Student: How does a nanobody grip a surface where acidic side chains sit beside greasy ones? That is the problem on the sporulation protein YabP, from Bacillaceae.

The target sequence: MDSTGGKTVEHDVTMRGRKVIEITGVKQVESFDSEEFLLETVMGFLSIRGQNLQMKNLDVDKGVVSIKGKVYDLVYVDEHGGDKAKGLFSKLFK

The starting nanobody: QVQLQESGGGLVQAGGSLRLSCAASGTTIKNKIMGWYRQAPGKQREWVAGINSRGNTDYADFVKGRFTISRDNAKNTVFLQMNSLKPEDTAVYYCNRLHFYRYYDDLPWGKGTQVTVSS

Tutor: Charged groups need partners to make up for the water they lose, while hydrocarbon needs a close fit. Here the target's Glu30, Asp33, Glu35 and Glu36 lie near its Leu38, Val75, Val77, Leu88, Phe89, Leu92 and Phe93. All the structures and binding effects are computed, and only experiments could confirm them. Mutations are always in the binder, and numbering runs sequentially along each chain, without an antibody scheme.

Student: The starting design is our running best. Its CDR2 residue Asp58 rests against target Phe93. Rate D58S as positive, negative or null for predicted affinity.

Tutor: Null, most likely. Serine keeps the contact with that ring, so the carboxylate seems dispensable. Asp58 stays.

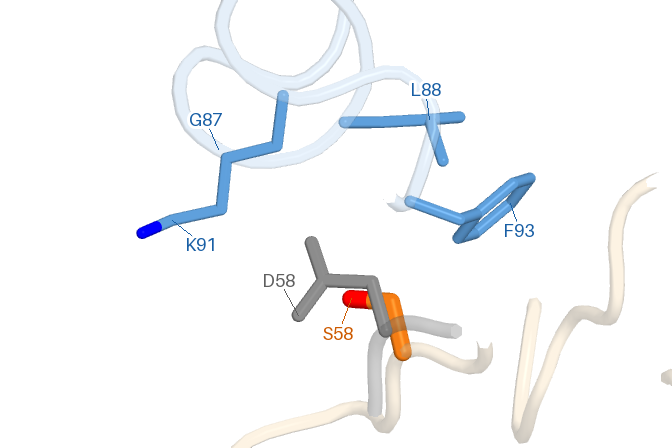
D58S near target Leu88, Lys91 and Phe93, with the old side chain gray, the new one orange and target residues blue. Each close-up shows one of several predicted models, with close polar atoms joined by dashes; some don't hold up in repeat predictions, and the text doesn't count them.

Student: Arg102 in CDR3 only grazes target Asp83. Where does the R102F variant land relative to the running best?

Tutor: On par, by prediction. The new ring finds no lasting partner, although binder Phe100 gains contact with target Glu36. Position 102 probably contributes little, and we keep arginine.

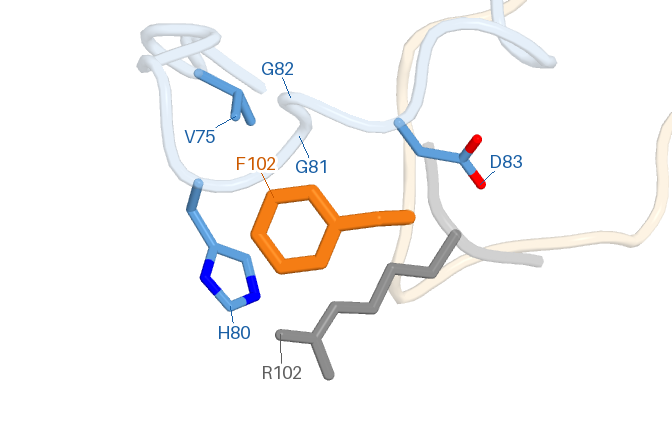
R102F near target Val75, His80 and Asp83.

Student: Take K32R+N52D+R97T. Lys32 in CDR1 pairs with target Asp33, and Arg97 in CDR3 with Asp33 and Glu35. Asn52 in CDR2 touches target Phe93 and hydrogen-bonds to the Leu92 backbone. True or false: predicted binding changes very little.

Tutor: False; it deteriorates sharply, and no reliable pose emerges. Removing a cation and adding an anion plausibly suits this acidic site poorly, but the three effects can't be separated.

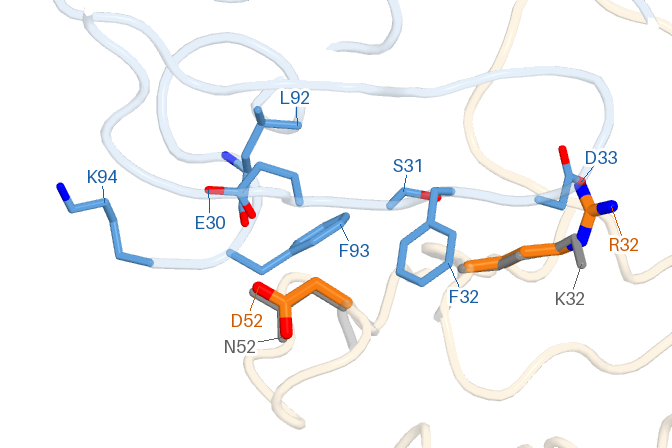
N52D and K32R, overlaid on the earlier pose, with target Ser31, Asp33, Leu92 and Phe93.

Student: N52D+H99I changes that same asparagine, along with CDR3's His99, which brushes target Glu36. How do you rate it?

Tutor: Strongly negative, most likely, with no dependable placement for the binder. Aspartate cannot donate a hydrogen bond as asparagine does, which may matter beside the target backbone. Isoleucine could share the blame.

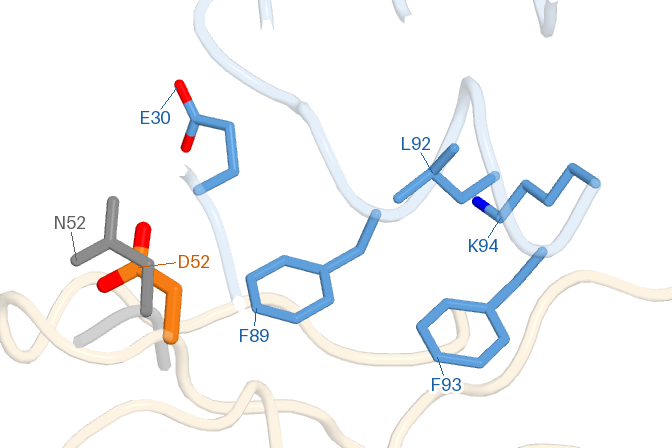
N52D near target Glu30, Leu92 and Phe93.

Student: Where does N52M alone land? It replaces the amide that meets target Leu92 and Phe93.

Tutor: Far below the running best in the prediction, again without a credible pose. This isolates position 52. Methionine is greasy like those neighbors, but it is longer and lacks the amide. A compact hydrogen-bond donor seems needed, which would also fit both aspartate designs.

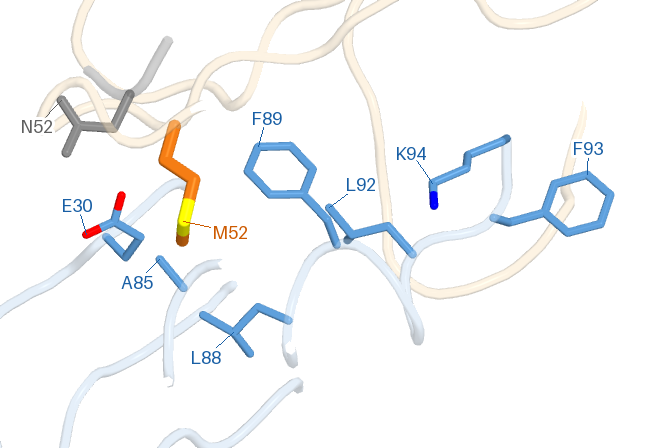
N52M near target Phe89, Leu92 and Phe93.

Student: Ser53 in CDR2 sits just within reach of target Glu30. True or false: S53D changes binding very little.

Tutor: False; predicted binding deteriorates, and the pose becomes uncertain. Repulsion between the new carboxylate and Glu30 is a reasonable guess. Even a marginal contact can restrict which charge is welcome.

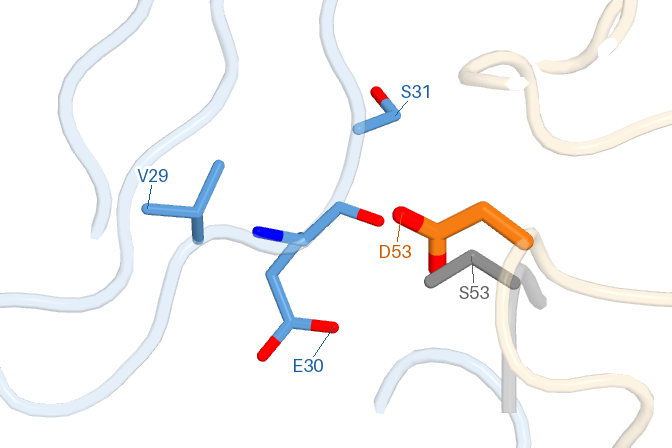
S53D near target Glu30 and Ser31.

Student: Rate G50D+R54P, both in CDR2. Gly50 skims target Phe93, while Arg54 lies against target Gln28 and forms a salt bridge with Glu30.

Tutor: Very negative, most likely, and the complex has no trustworthy arrangement. Proline gives up the salt bridge and constrains the loop, while aspartate puts charge near an aromatic ring. Either could be responsible.

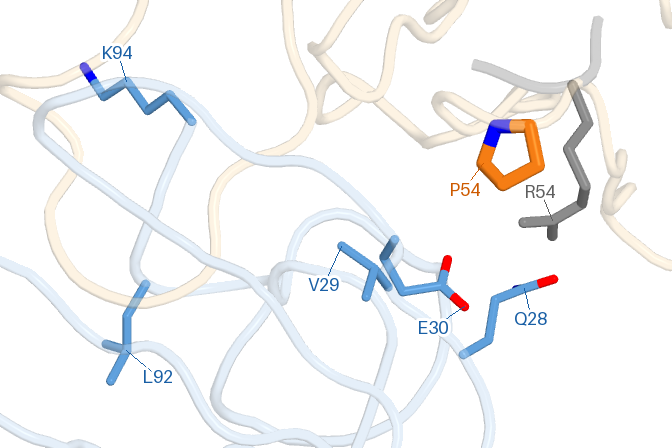
R54P near target Gln28 and Glu30.

Student: G50F+F100N+R102L alters that glycine and the weakly engaged Arg102, plus CDR3's Phe100, which lies on target Leu38, Val77 and Leu92. Where does it land?

Tutor: Far below, according to the prediction, with no convincing pose. A ring at 50 may crowd the interface, and asparagine at 100 offers a polar group to a greasy patch. No single mutation is isolated.

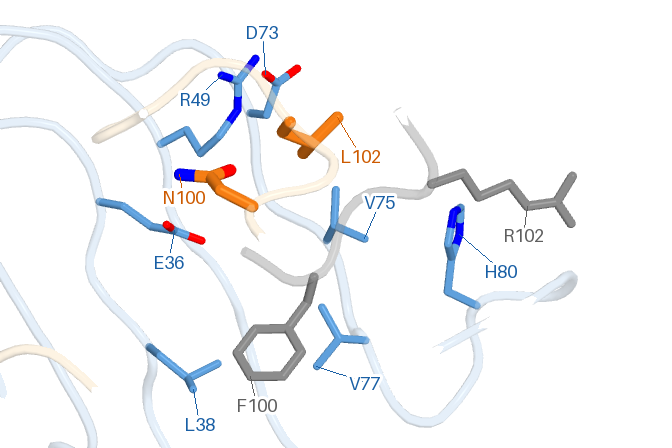
F100N and R102L, overlaid on the earlier pose, with target Leu38, Val75 and Val77.

Student: True or false: G50M alone, at that light contact with target Phe93, changes little.

Tutor: False; computed binding deteriorates badly, and the binder finds no secure placement. Glycine's lack of a side chain may be what lets Phe93 approach. That would fit the aspartate and phenylalanine designs too.

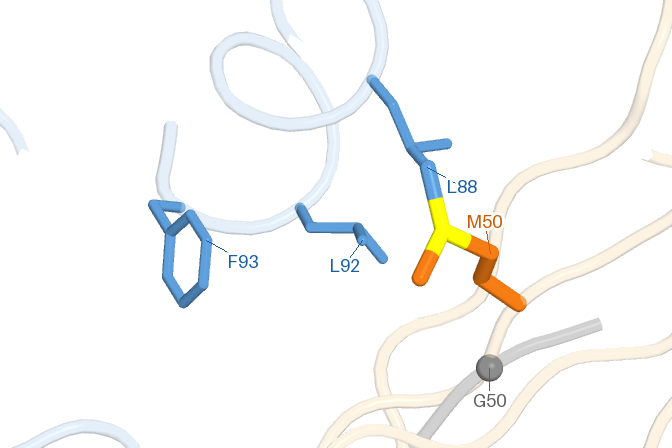
G50M near target Leu88, Leu92 and Phe93.

Student: Rate K32R+Y101F. Lys32 has its salt bridge to target Asp33, and Tyr101 in CDR3 rests on target Arg49 and Val75.

Tutor: Strongly positive, most likely, and this becomes the running best. Arg32 bridges to both Asp33 and Glu36 of the target, hydrogen-bonds to Ser31 and touches Phe32. Phe101 keeps the tyrosine's partners and adds target Ser47, while binder Asn31 loses a backbone hydrogen bond to target Ser31. Arginine's broad guanidinium group can serve several partners, which may explain the gain, though Y101F could contribute.

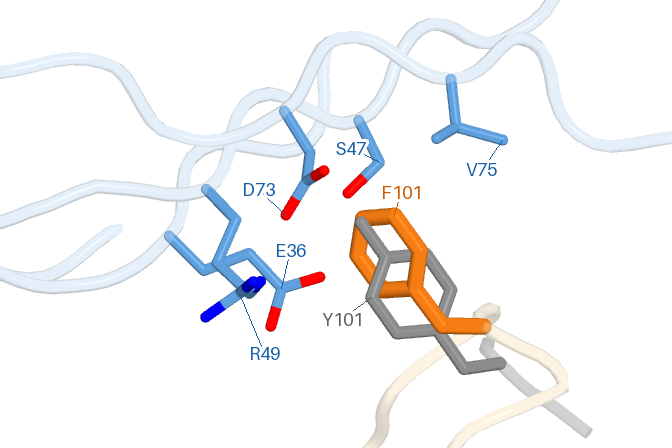
Y101F near target Ser47, Arg49 and Val75.

Student: R32D+D106N replaces that well-connected arginine and a CDR3 aspartate with no regular partner. Where does it land against the new running best?

Tutor: Far below it, as modelled. The binder adopts a different pose, and neither new residue holds a contact. Reversing the charge beside target Asp33 and Glu36 is the likelier cause, though it isn't tested alone.

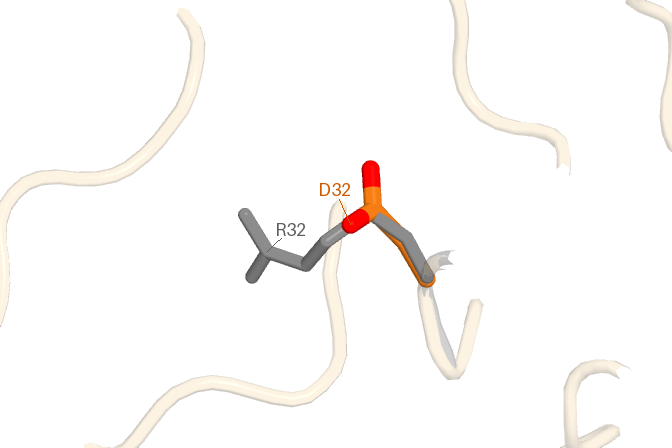
The R32D site, with the old binder overlaid on the new pose and no target residue close enough to draw.

Student: Consider F100A+F101P+R102A. Phe100 covers target Leu38, Val77 and Leu92, Phe101 meets Ser47, Arg49 and Val75, and Arg102 is free. True or false: predicted binding changes very little.

Tutor: True. Ala100 makes a backbone hydrogen bond to target Glu36, Pro101 meets Phe89, and Ala102 remains free. Binder Tyr103 takes over target Arg49 and Val75, binder Ile33 gains Glu30, and framework Trp47 loses Phe89. The loop apparently compensates for the missing rings. The running best stands.

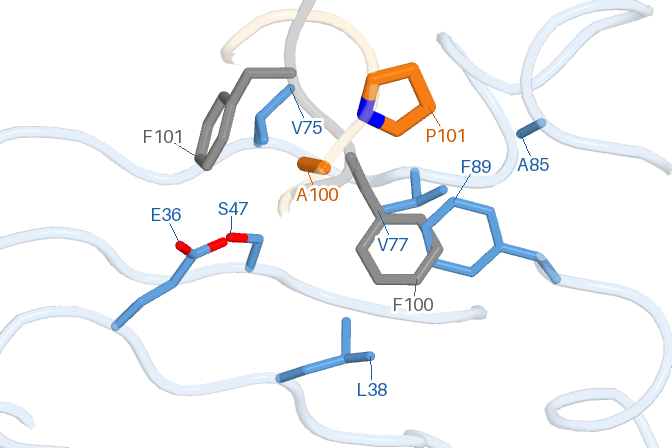
F100A and F101P near target Glu36, Leu38, Val75 and Phe89.

Student: Rate T57L+R97G. Thr57 in CDR2 hardly reaches target Phe93, and Arg97 pairs with target Asp33 and Glu35.

Tutor: Heavily negative, most likely, with the pose left unresolved. As in the design containing R97T, those acids lose a cation. That suggests the charge matters, but both designs carry other mutations.

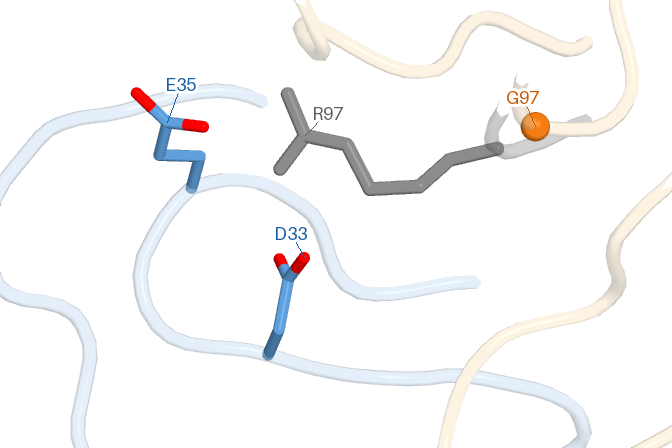
R97G, overlaid on the earlier pose, with target Asp33 and Glu35.

Student: In the running best, His99 hydrogen-bonds to target Glu36, and Phe100 covers its greasy patch. Where does H99K+F100P land?

Tutor: Far below in the prediction, without a believable pose. Lysine looks compatible with glutamate, so I suspect proline, which restricts the backbone as well as removing the ring. Alanine at 100 was tolerated alongside other changes, but lysine isn't cleared.

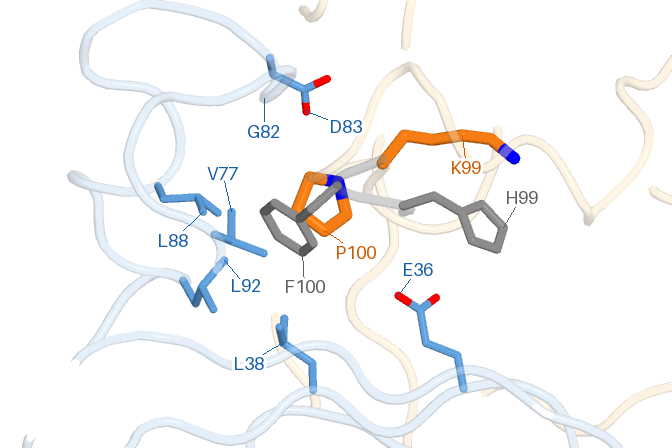
F100P and H99K near target Glu36, Leu38 and Val77.

Student: L98F+H99R+L107K lies wholly in CDR3. Leu98 touches target Phe89 and Phe93, His99 bonds to Glu36, and Leu107 has no settled partner. True or false: binding changes very little.

Tutor: False; predicted binding improves, giving a new running best. Arg99 forms a salt bridge with target Glu36, Phe98 only grazes Glu36 and Leu92, and Lys107 stays unpaired. Binder Phe101 also gains target Val77. The salt bridge is an appealing explanation, but the credit belongs to the set.

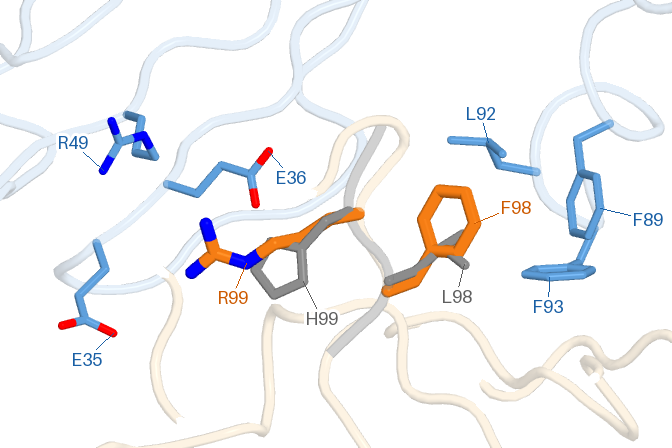
L98F and H99R near target Glu36, Phe89, Leu92 and Phe93.

Student: Rate N31F+R99D. Asn31 in CDR1 lies against target Phe32, with a hydrogen bond between their backbones, and Arg99 pairs with target Glu36.

Tutor: Strongly negative, most likely. Phe31 preserves both interactions, as one might expect of a bond made by the backbone. Asp99, however, puts negative charge close to Glu36. Trading attraction for repulsion probably dominates.

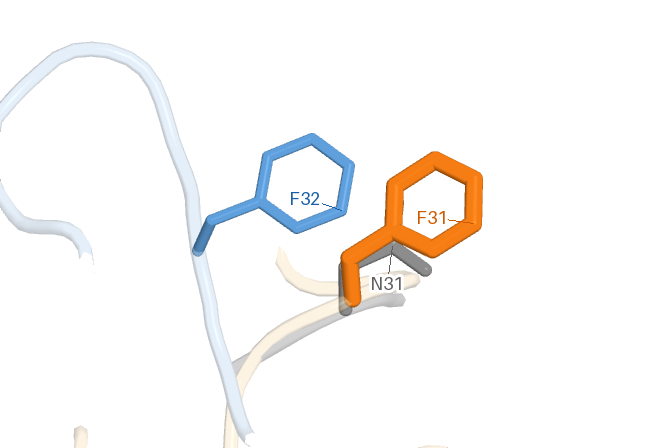
N31F beside target Phe32.

Student: Gly50 still makes its faint contact with target Phe93. Where does G50Y land?

Tutor: Far below the running best, by prediction. Tyrosine reaches target Leu88 and Leu92, but the pose shifts. Binder Asn56 and Asp58 lose Phe93, and binder Phe100 loses Leu92. New hydrogen bonds, from binder Asn31 to target Ser31 and binder Tyr104 to target Asp73, apparently don't compensate. Every replacement tried here adds bulk, so crowding is the simplest reading.

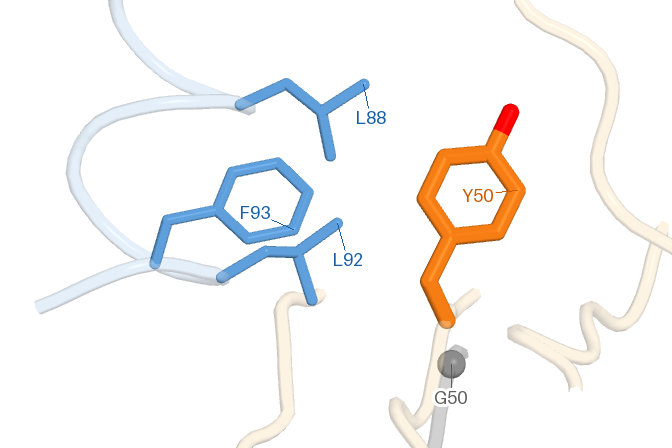
G50Y near target Leu88, Leu92 and Phe93.

Student: Asn56 in CDR2 touches target Phe93 and hydrogen-bonds to the Lys94 backbone. True or false: N56F changes binding very little.

Tutor: True, as computed. The ring lies against both residues, perhaps making up for the lost hydrogen bond. Asn56 stays.

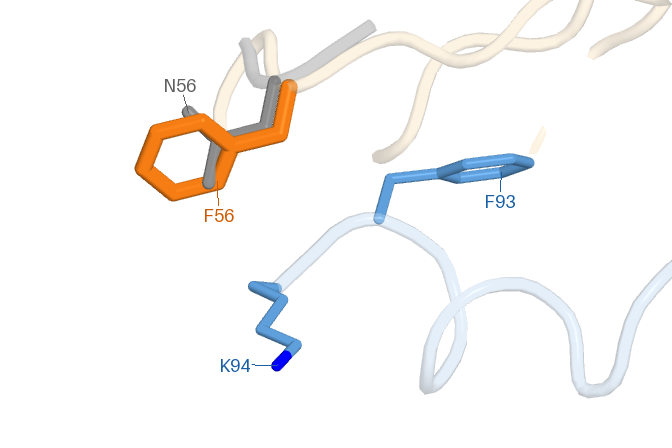
N56F near target Phe93 and Lys94.

Student: Rate R97K, at the arginine that bridges to target Asp33 and Glu35.

Tutor: Positive, most likely, and it is carried forward. Lysine keeps both salt bridges, and binder Lys107 now pairs with target Glu35. The slimmer side chain may leave room for that extra partner.

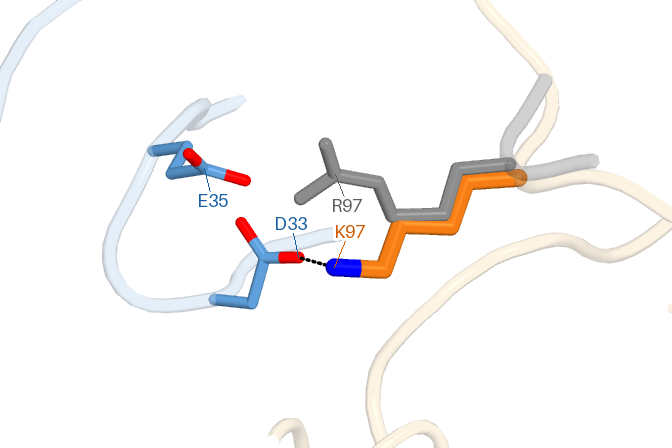
R97K near target Asp33 and Glu35.

Student: Which design is best overall?

Tutor: That one, carrying K32R+R97K+L98F+H99R+Y101F+L107K. It is predicted to bind far better than the start, with a confidently modelled interface.

Its sequence: QVQLQESGGGLVQAGGSLRLSCAASGTTIKNRIMGWYRQAPGKQREWVAGINSRGNTDYADFVKGRFTISRDNAKNTVFLQMNSLKPEDTAVYYCNKFRFFRYYDDKPWGKGTQVTVSS

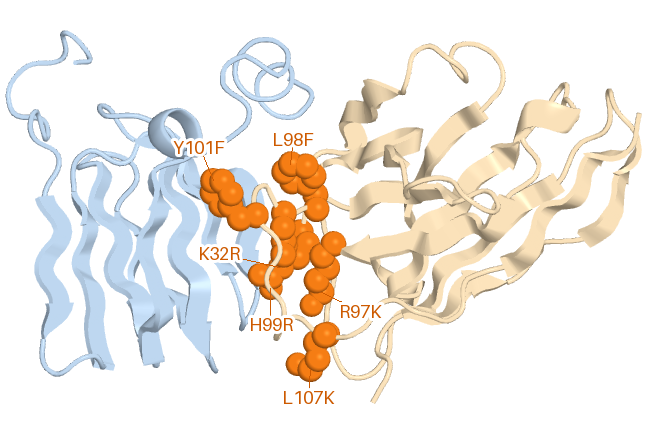
The final complex, with the target pale blue, the binder pale orange and side chains that differ from the start as orange spheres.

Student: So what does this target want from a binder?

Tutor: The predictions favor cations facing the target's Asp33, Glu35 and Glu36: arginine at binder positions 32 and 99, and lysine at 97 and 107. Of these, only Lys97 was tested alone.

They also favor a close fit around target Phe89, Leu92 and Phe93, with glycine at binder position 50 and a hydrogen-bonding asparagine at 52. Binder Ile33, Trp47, Phe98 and Phe100 supply the greasy surface there. Binder Phe100 and Phe101 also cover target Leu38, Val75 and Val77, although the loop can compensate for losing those rings. The backbone at binder positions 31 and 33 bonds to the target's strand, and binder positions 56, 58 and 102 each tolerate the single substitution tried.

The predictions argue against bulk at 50, replacing the amide at 52, and aspartate at 53. Less directly, they argue against acids at 32 or 99, proline at 100 and removing the positive charge at 97.